# Designing a minibinder against bacterial ferritin, one mutation at a time

The target is ferritin from bacteria, shown here as a single chain: MAKLSTKMVEELNSQMGRELSAANQYLAMAIHLDERSLKELANFFYTQAEEERGHAMKFLHYVLQANEKPVIPAIPEPISNFESLEQIAEMGLAQEQEVTHCIHELVDLALSEKDHTTNHFLQWFVEEQLEEEATFTELLDVVRQSENLLLVEQYVFRQKPGADSGGE

The starting design is an 86-residue minibinder: DKLKEAADELEKVFDELLEKAKSPSDKKLIEKYKKAAEKVFKSKDSRKSALFMLQVLEQQFYFRLASGKVSKAAYENLETARKLLQ

Co-folded model of the target and the binder:
């Protein structure tokens, strides 16, 4: 494997930090919803938090595989006070859109450096962000159209893999 | 009034971000953020919504500051805007 550039290592570590920040933000949203007895919405965000931690671990492992040292950057405090589910959904979408932008900038850097291995690694995230943005776009649309939060809870429950099984 | 002062500070942030944006996609995203902020600041009961918007932008642009894609001065304008509304 060709050696990663110093700039690529710095950007991959920054992206790992961004994924960890997203995980913490979704966790804060889950706590807010859990405190309000919105259990299905809370579980949706707990799951999102764990997925973002998984994304951070993918970056960490890639940097290790490249024989470079992963460095965890400073992570900002998450926002913990929300006035509405709409604010939460809007923030989730905005966060995924910023992450998508940053992933595309990493791809541009990899291409400019002719770093084919890193470009290949990043393609998983390029595809994942299509699904993440679609997920939050739909959630925001449902929140804006719904007359009460219990309808949104039913929507979220029905979106879960295996919702019709007892195996959850 | 403090809402207008916060909007003026935020405009300085967007002016710098647009000046420094090198890719069409980044410029488009920054303009999306700018338009969303303008809509929030024009509403009559906008102080809470503007404060929330500023908090989100401060979190999102933190990593742009860390990577040198926004200056410390511009990031401080964002912090000033938030503090004006707190």
């Amino acid at each position: 494997m060709a050696k990663l550039s110093t700039k690529m290592v710095e950007e991959l570590n920054s992206q790992m930090g961004r994924e960890l920040s997203a995980a913490n933000q979704y966790l804060a949203m889950a706590i807010h919803l859990d405190e309000r007895s919105l259990k299905e919405l809370a579980n949706f965000f707990y799951t999102q938090a764990e997925e973002e931690r998984g994304h951070a671990m993918k970056f960490l492992h890639y940097v290790l595989q490249a024989n470079e040292k992963p460095v965890i950057p400073a992570i900002p405090e998450p926002i913990s006070n929300f006035e509405s589910l709409e604010q939460i959904a809007e923030m989730g979408l905005a966060q995924e859109q910023e992450v998508t932008h940053c992933i595309h900038e990493l791809v541009d850097l990899a291409l400019s450096e002719k770093d084919h291995t890193t470009n290949h690694f990043l393609q998983w995230f390029v595809e994942e962000q299509l699904e993440e943005e679609a997920t939050f776009t739909e959630l925001l649309d449902v929140v804006r159209q719904s007359e009460n939060l219990l309808l949104v809870e039913q929507y979220v429950f029905r979106q879960k893999p295996g919702a019709d099984s007892g195996g959850e | 009034d403090k809402l207008k002062e916060a909007a003026d500070e935020l405009e300085k942030v967007f002016d710098e971000l647009l000046e420094k944006a090198k890719s069409p996609s980044d410029k488009k995203l920054i303009e999306k953020y700018k338009k969303a902020a303008e809509k929030v600041f024009k509403s009559k009961d906008s102080r809470k919504s503007a404060l929330f918007m500023l908090q989100v932008l401060e979190q999102q642009f933190y990593f742009r500051l860390a990577s040198g894609k926004v200056s410390k001065a511009a990031y401080e304008n964002l912090e000033t805007a938030r503090k004006l509304l707190q």

Everything below, structures and outcomes alike, is computed rather than measured: each effect is read from the interface score of a structure prediction model.

## 1. F63Q

What would you expect F63Q to do to the strength of binding, if anything? It should weaken it by a large margin, according to the prediction. F63 sits on the binder's third helix, where its ring rests against G17, R18 and S21 on a target helix and P76 in a nearby loop. The model can't settle on a position for Q63, so its new contacts are unknown. A likely reason for the drop is that a polar amide is a poor replacement for a greasy ring in a packed spot. F63 stays.

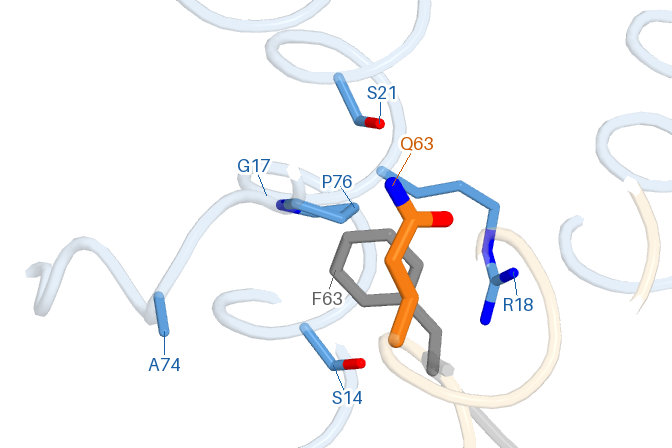
F63Q on the binder, with the old side chain in gray, the new one in orange and target residues S14, G17, R18, S21, A74 and P76 in blue. Only one of the repeated predictions is pictured each time, with dashes for its possible hydrogen bonds; the description keeps to bonds found in a majority of the models.

## 2. K69R

Is the K69R variant an improvement over the running best? No, it's predicted to be on par. K69 lies in a loop of the binder and forms a salt bridge with the target's E105. R69 makes its salt bridge with E11 instead, and now has the positive charge of the target's R18 close by. Both side chains carry a positive charge and both find an acidic partner, which may be why the swap changes so little. The running best keeps K69.

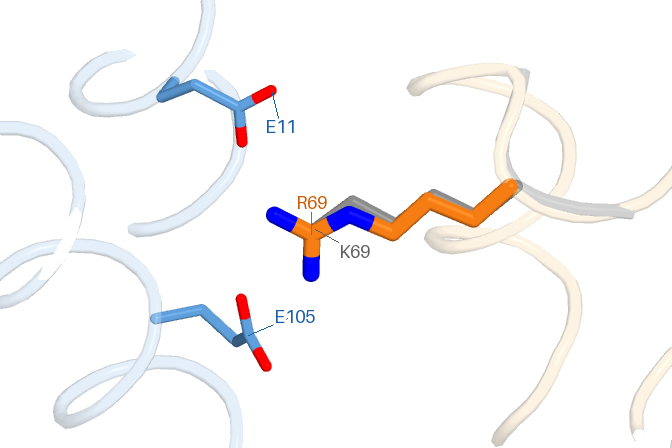
K69R on the binder, with target residues E11 and E105.

## 3. F63Y

Does F63Y leave the predicted affinity of the binder intact? No, affinity is expected to drop. This is the same helix 3 position as before, with the ring kept and a hydroxyl added. F63 packs against the target's G17, R18, S21 and P76, while the model gives no trustworthy placement for Y63. One plausible reading is that the extra polar group is hard to accommodate where the plain ring fits. The running best still carries F63.

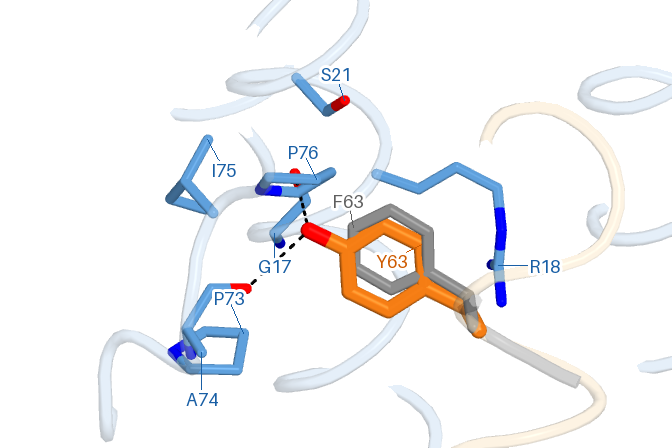
F63Y on the binder, with target residues G17, R18, S21, P73, A74, I75 and P76.

## 4. F63W

What would you expect F63W to do to the strength of binding? Weaken it, the model predicts. Tryptophan is aromatic and largely nonpolar, like phenylalanine, but considerably bigger. The original ring's contacts with the target's G17, R18, S21 and P76 are well defined; those of W63 are not, as its position is uncertain. Size is the probable culprit, since the greasy, aromatic character is mostly kept. F63 remains in place.

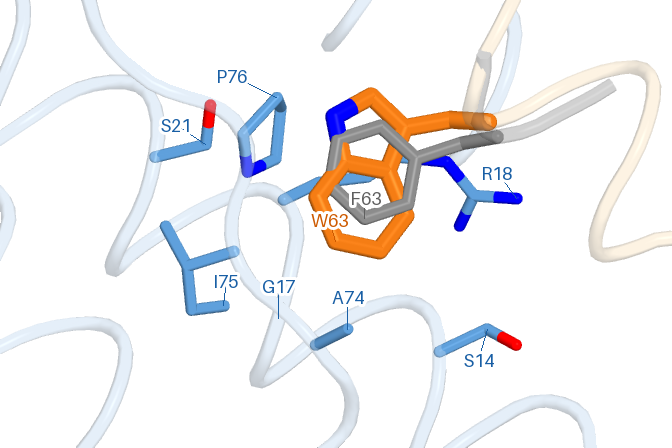
F63W on the binder, with target residues S14, G17, R18, S21, A74, I75 and P76.

## 5. S25V

Is the S25V variant an improvement over the running best? No, the two are predicted to bind about equally well. S25 is on the binder's second helix, at the edge of the interface, where it only grazes the target's H101. V25 does the same. Trading a small polar side chain for a small greasy one probably matters little where there is so little contact to begin with. The running best keeps S25.

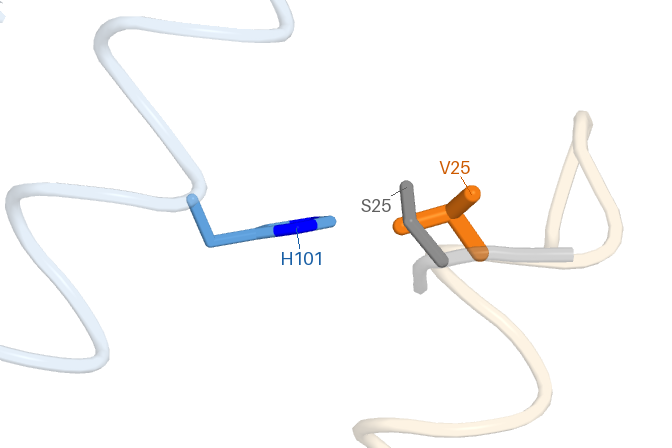
S25V on the binder, with target residue H101.

## 6. F63I

Does F63I leave the predicted affinity intact? No, it is expected to fall sharply. Isoleucine is greasy like phenylalanine, but it is branched and has no ring. F63 packs against the target's G17, R18, S21 and P76, and the model can't say with confidence where I63 goes. The result suggests that being nonpolar isn't enough here, and that the flat aromatic ring itself matters. F63 stays once more.

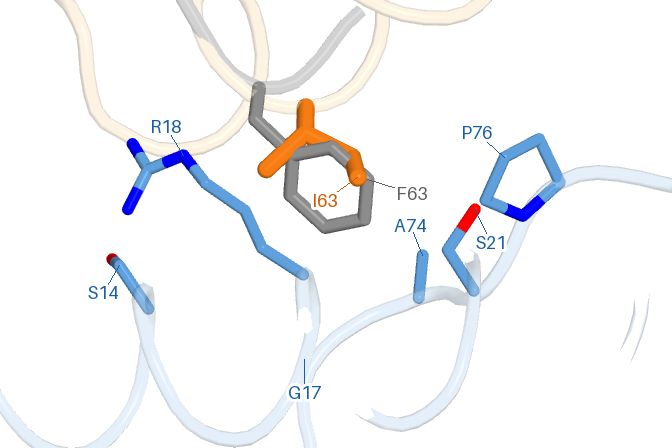
F63I on the binder, with target residues S14, G17, R18, S21, A74 and P76.

## 7. R64E

What would you expect R64E to do to the strength of binding? Weaken it greatly, by the model's prediction. R64, next to F63 on helix 3, forms a salt bridge with the target's E98. The mutation turns a positive side chain into a negative one. E64 has no reliable predicted position, but the chemistry offers a simple explanation: an acid can't form that salt bridge, and would tend to repel E98 if it came near. The running best keeps R64.

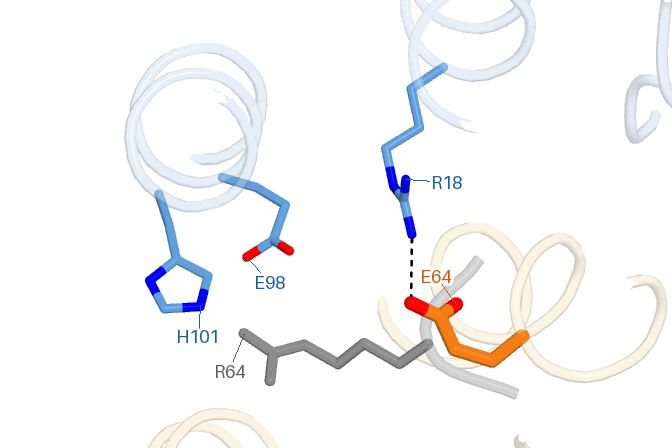
R64E on the binder, with target residues R18, E98 and H101.

## 8. L29E

Is the L29E variant an improvement over the running best? No, it's predicted to be on par. L29, on the binder's helix 2, packs against the target's H101, and E29 has no lasting contact with the target. Nearby, the binder's D26 loses its hydrogen bond and packing with H101, and K32 loses its hydrogen bond to Q97. In return, Q60 packs against E98 and K69 forms a salt bridge with E11. These gains may offset the losses, though the contacts alone don't prove it. L29 is retained.

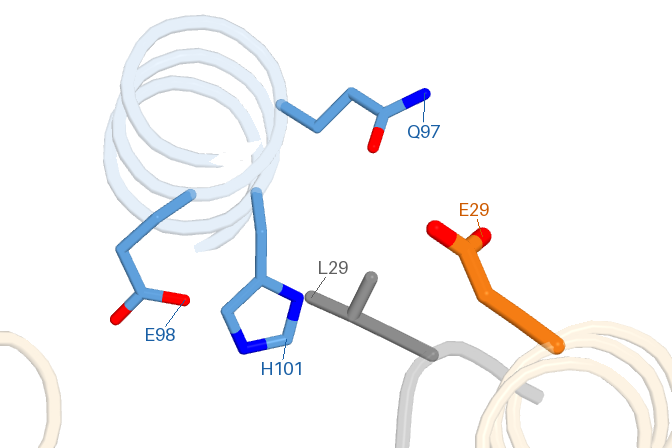
L29E on the binder, with target residues Q97, E98 and H101.

## 9. L29F

Does L29F leave the predicted affinity intact? No, affinity is expected to increase. Where L29 packs only against the target's H101, F29 reaches Q97 and E98 as well. The binder's Q60 also comes to pack against E98, while K48 loses its packing against E83. The larger, flat ring probably helps by covering more of the target's helix. L29F is carried forward, and the running best now has F29.

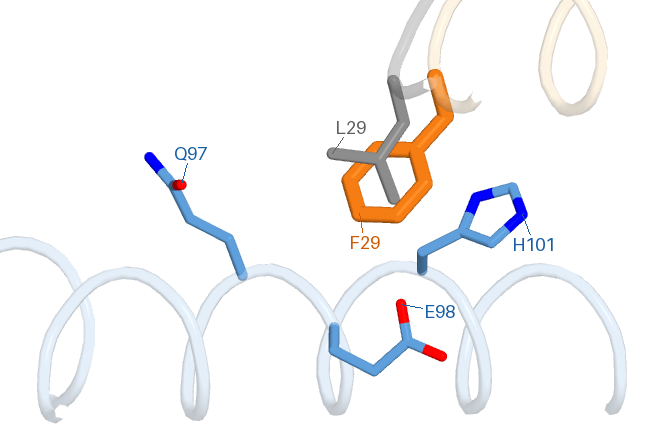
L29F on the binder, with target residues Q97, E98 and H101.

## 10. F52W

What would you expect F52W to do to the strength of binding? Weaken it by a wide margin, the model predicts. F52, on helix 3, packs against the target's F82, Q87 and M91. W52 keeps all three and adds I79, so its own contacts look richer. Its neighbors pay, however: the binder's Q55 loses its packing against I79, and Q59 loses its packing against P76. The bulkier side chain may be crowding them out. The running best keeps F52.

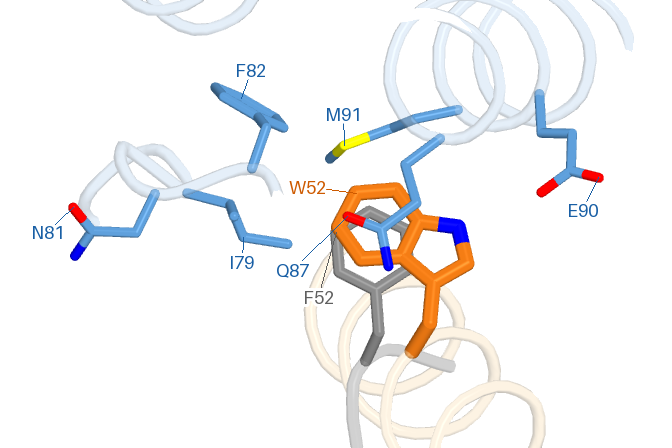
F52W on the binder, with target residues I79, N81, F82, Q87, E90 and M91.

## 11. R64T

Is the R64T variant an improvement over the running best? No, it's a step backward in the predictions. R64 holds the target's E98 through a salt bridge, whereas the short, uncharged T64 does little more than brush R18. Other binder contacts go too: Y33 loses its hydrogen bond to E98, F52 its packing against F82, and V56 its packing against M91. Loss of the positive charge is the simplest explanation. R64 stays.

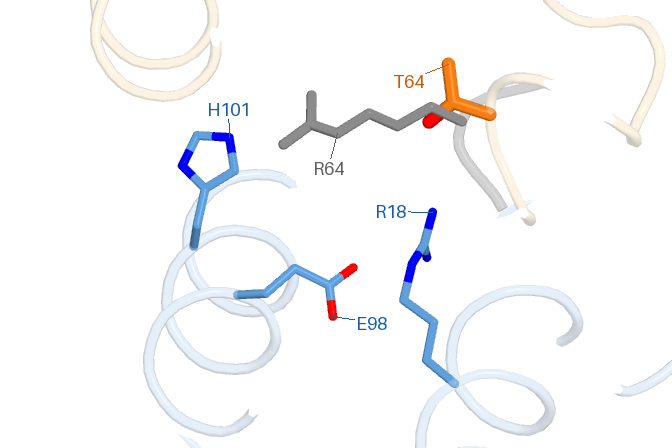
R64T on the binder, with target residues R18, E98 and H101.

## 12. A66Q

Does A66Q leave the predicted affinity intact? No, affinity is expected to rise. A66 is on helix 3 and has no steady contact with the target. Q66 is long and polar, and its side chain forms a hydrogen bond to the backbone of A74, in the target's loop. The gain plausibly comes from putting an idle position to work. A66Q is carried forward, so the running best now combines F29 and Q66.

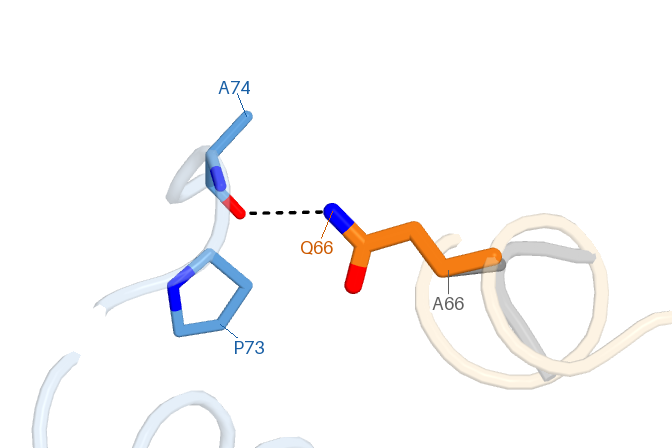
A66Q on the binder, with target residues P73 and A74.

## 13. Y33F

What would you expect Y33F to do to the strength of binding? Weaken it, according to the prediction. Y33, on helix 2, forms a hydrogen bond to the target's E98. Phenylalanine keeps the ring but lacks the hydroxyl, and F33 is left with only a marginal contact with E98. The lost hydrogen bond is the likely cause, as little else about the side chain changes. The running best keeps Y33.

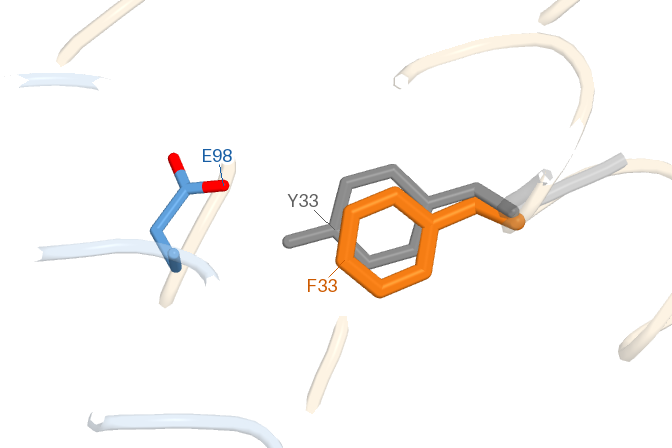
Y33F on the binder, with target residue E98.

## 14. R64I

Is the R64I variant an improvement over the running best? No, it's predicted to be much worse. The salt bridge from R64 to the target's E98 disappears, and I64 makes only a faint contact with R18. Y33 loses its hydrogen bond to E98, and Q66 its hydrogen bond to the backbone of A74. The binder's K48 does gain packing and a salt bridge with E83, but evidently not enough to compensate. A greasy side chain probably can't stand in for a charged one beside an acid. R64 stays.

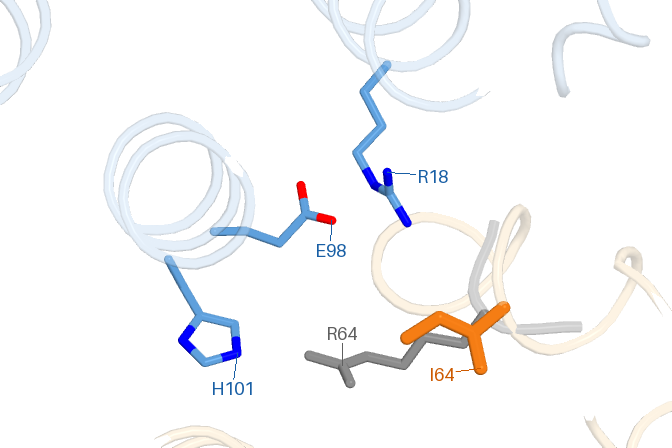
R64I on the binder, with target residues R18, E98 and H101.

## 15. F52L

Does F52L leave the predicted affinity intact? No, affinity is expected to drop. Leucine is greasy but smaller than phenylalanine and has no ring. L52 still packs against the target's Q87 and M91, but it no longer touches F82. That lost contact, through a smaller side chain, is a reasonable explanation. The running best keeps F52.

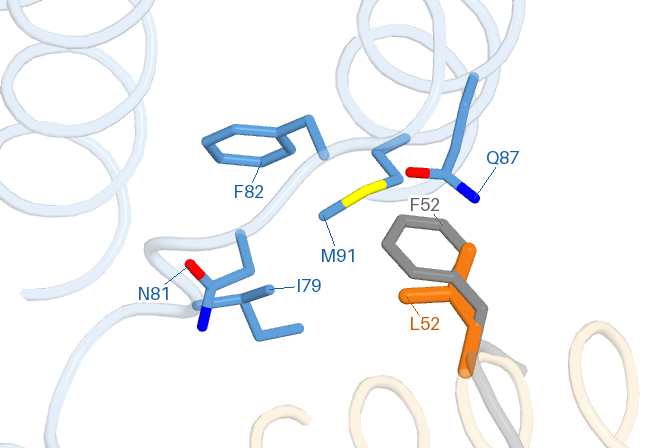
F52L on the binder, with target residues I79, N81, F82, Q87 and M91.

## 16. F63Y, on the updated design

What would you expect F63Y to do now that the binder carries F29 and Q66? Weaken binding severely, the model predicts. This time Y63 has a clear position: it keeps the packing against the target's G17, R18, S21 and P76, and adds hydrogen bonds to the backbone of G17 and A74. Yet Q66 loses its own hydrogen bond to A74's backbone, and K69 its salt bridge with E11. The new hydroxyl may be displacing Q66, though the contacts don't fully explain so large a drop. F63 stays.

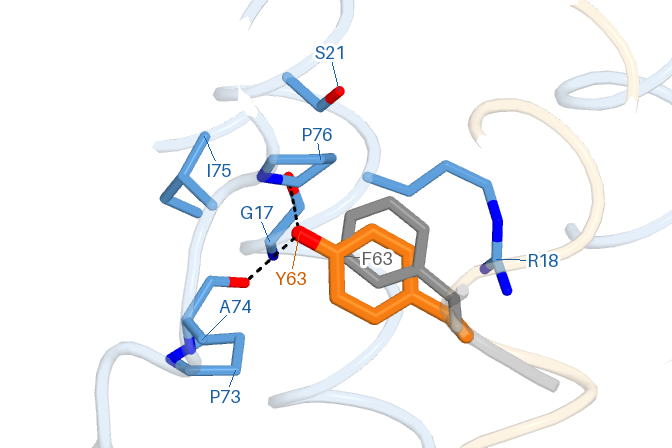
F63Y on the updated binder, with target residues G17, R18, S21, P73, A74, I75 and P76.

## The final design

The overall best is the starting design with two mutations, L29F and A66Q, and it is predicted to bind far better than the start: DKLKEAADELEKVFDELLEKAKSPSDKKFIEKYKKAAEKVFKSKDSRKSALFMLQVLEQQFYFRLQSGKVSKAAYENLETARKLLQ

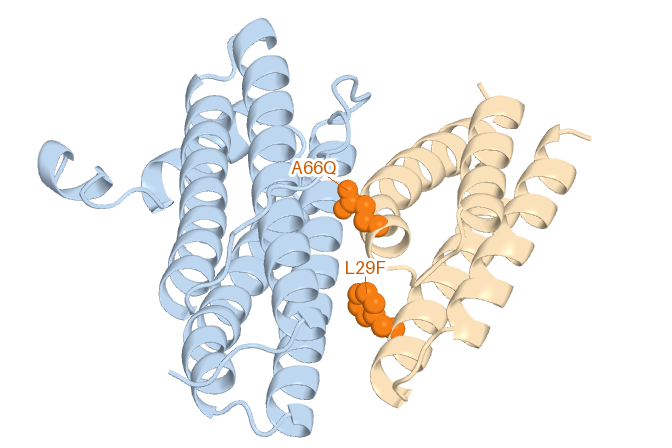
The whole final complex, with the target in pale blue, the binder in pale orange and the side chains that differ from the start, F29 and Q66, as orange spheres.

## What this target wants from a binder

The predictions favor a binder that places two phenylalanines, F63 and F52, against the target. F63 sits over G17, R18, S21 and P76, and none of the four replacements tried there held up: not polar Q, branched I, larger W or hydroxyl-bearing Y. F52 packs against F82, Q87 and M91, where both a larger and a smaller greasy side chain are predicted to be worse. At these two positions, avoid changing the size or shape of the ring.

Around the target's E98, the predictions favor a positive charge at position 64 and a hydroxyl at position 33. Acidic, small polar and greasy replacements for R64 all lose ground, as does removing the hydroxyl of Y33.

At position 29, facing Q97, E98 and H101, an aromatic ring is favored over leucine, while glutamate comes out no better or worse than leucine. At position 66, a side chain long and polar enough to reach the backbone of A74 is favored over alanine.

Other positions look more forgiving. At 69, lysine and arginine are predicted to do equally well near the target's acidic E11 and E105, though no uncharged or acidic residue was tried. At 25, swapping serine for valine makes little difference.

A broader lesson is to look beyond the mutated residue. W52 and Y63 both gain contacts of their own while neighboring side chains lose theirs, and both designs are predicted to be much worse.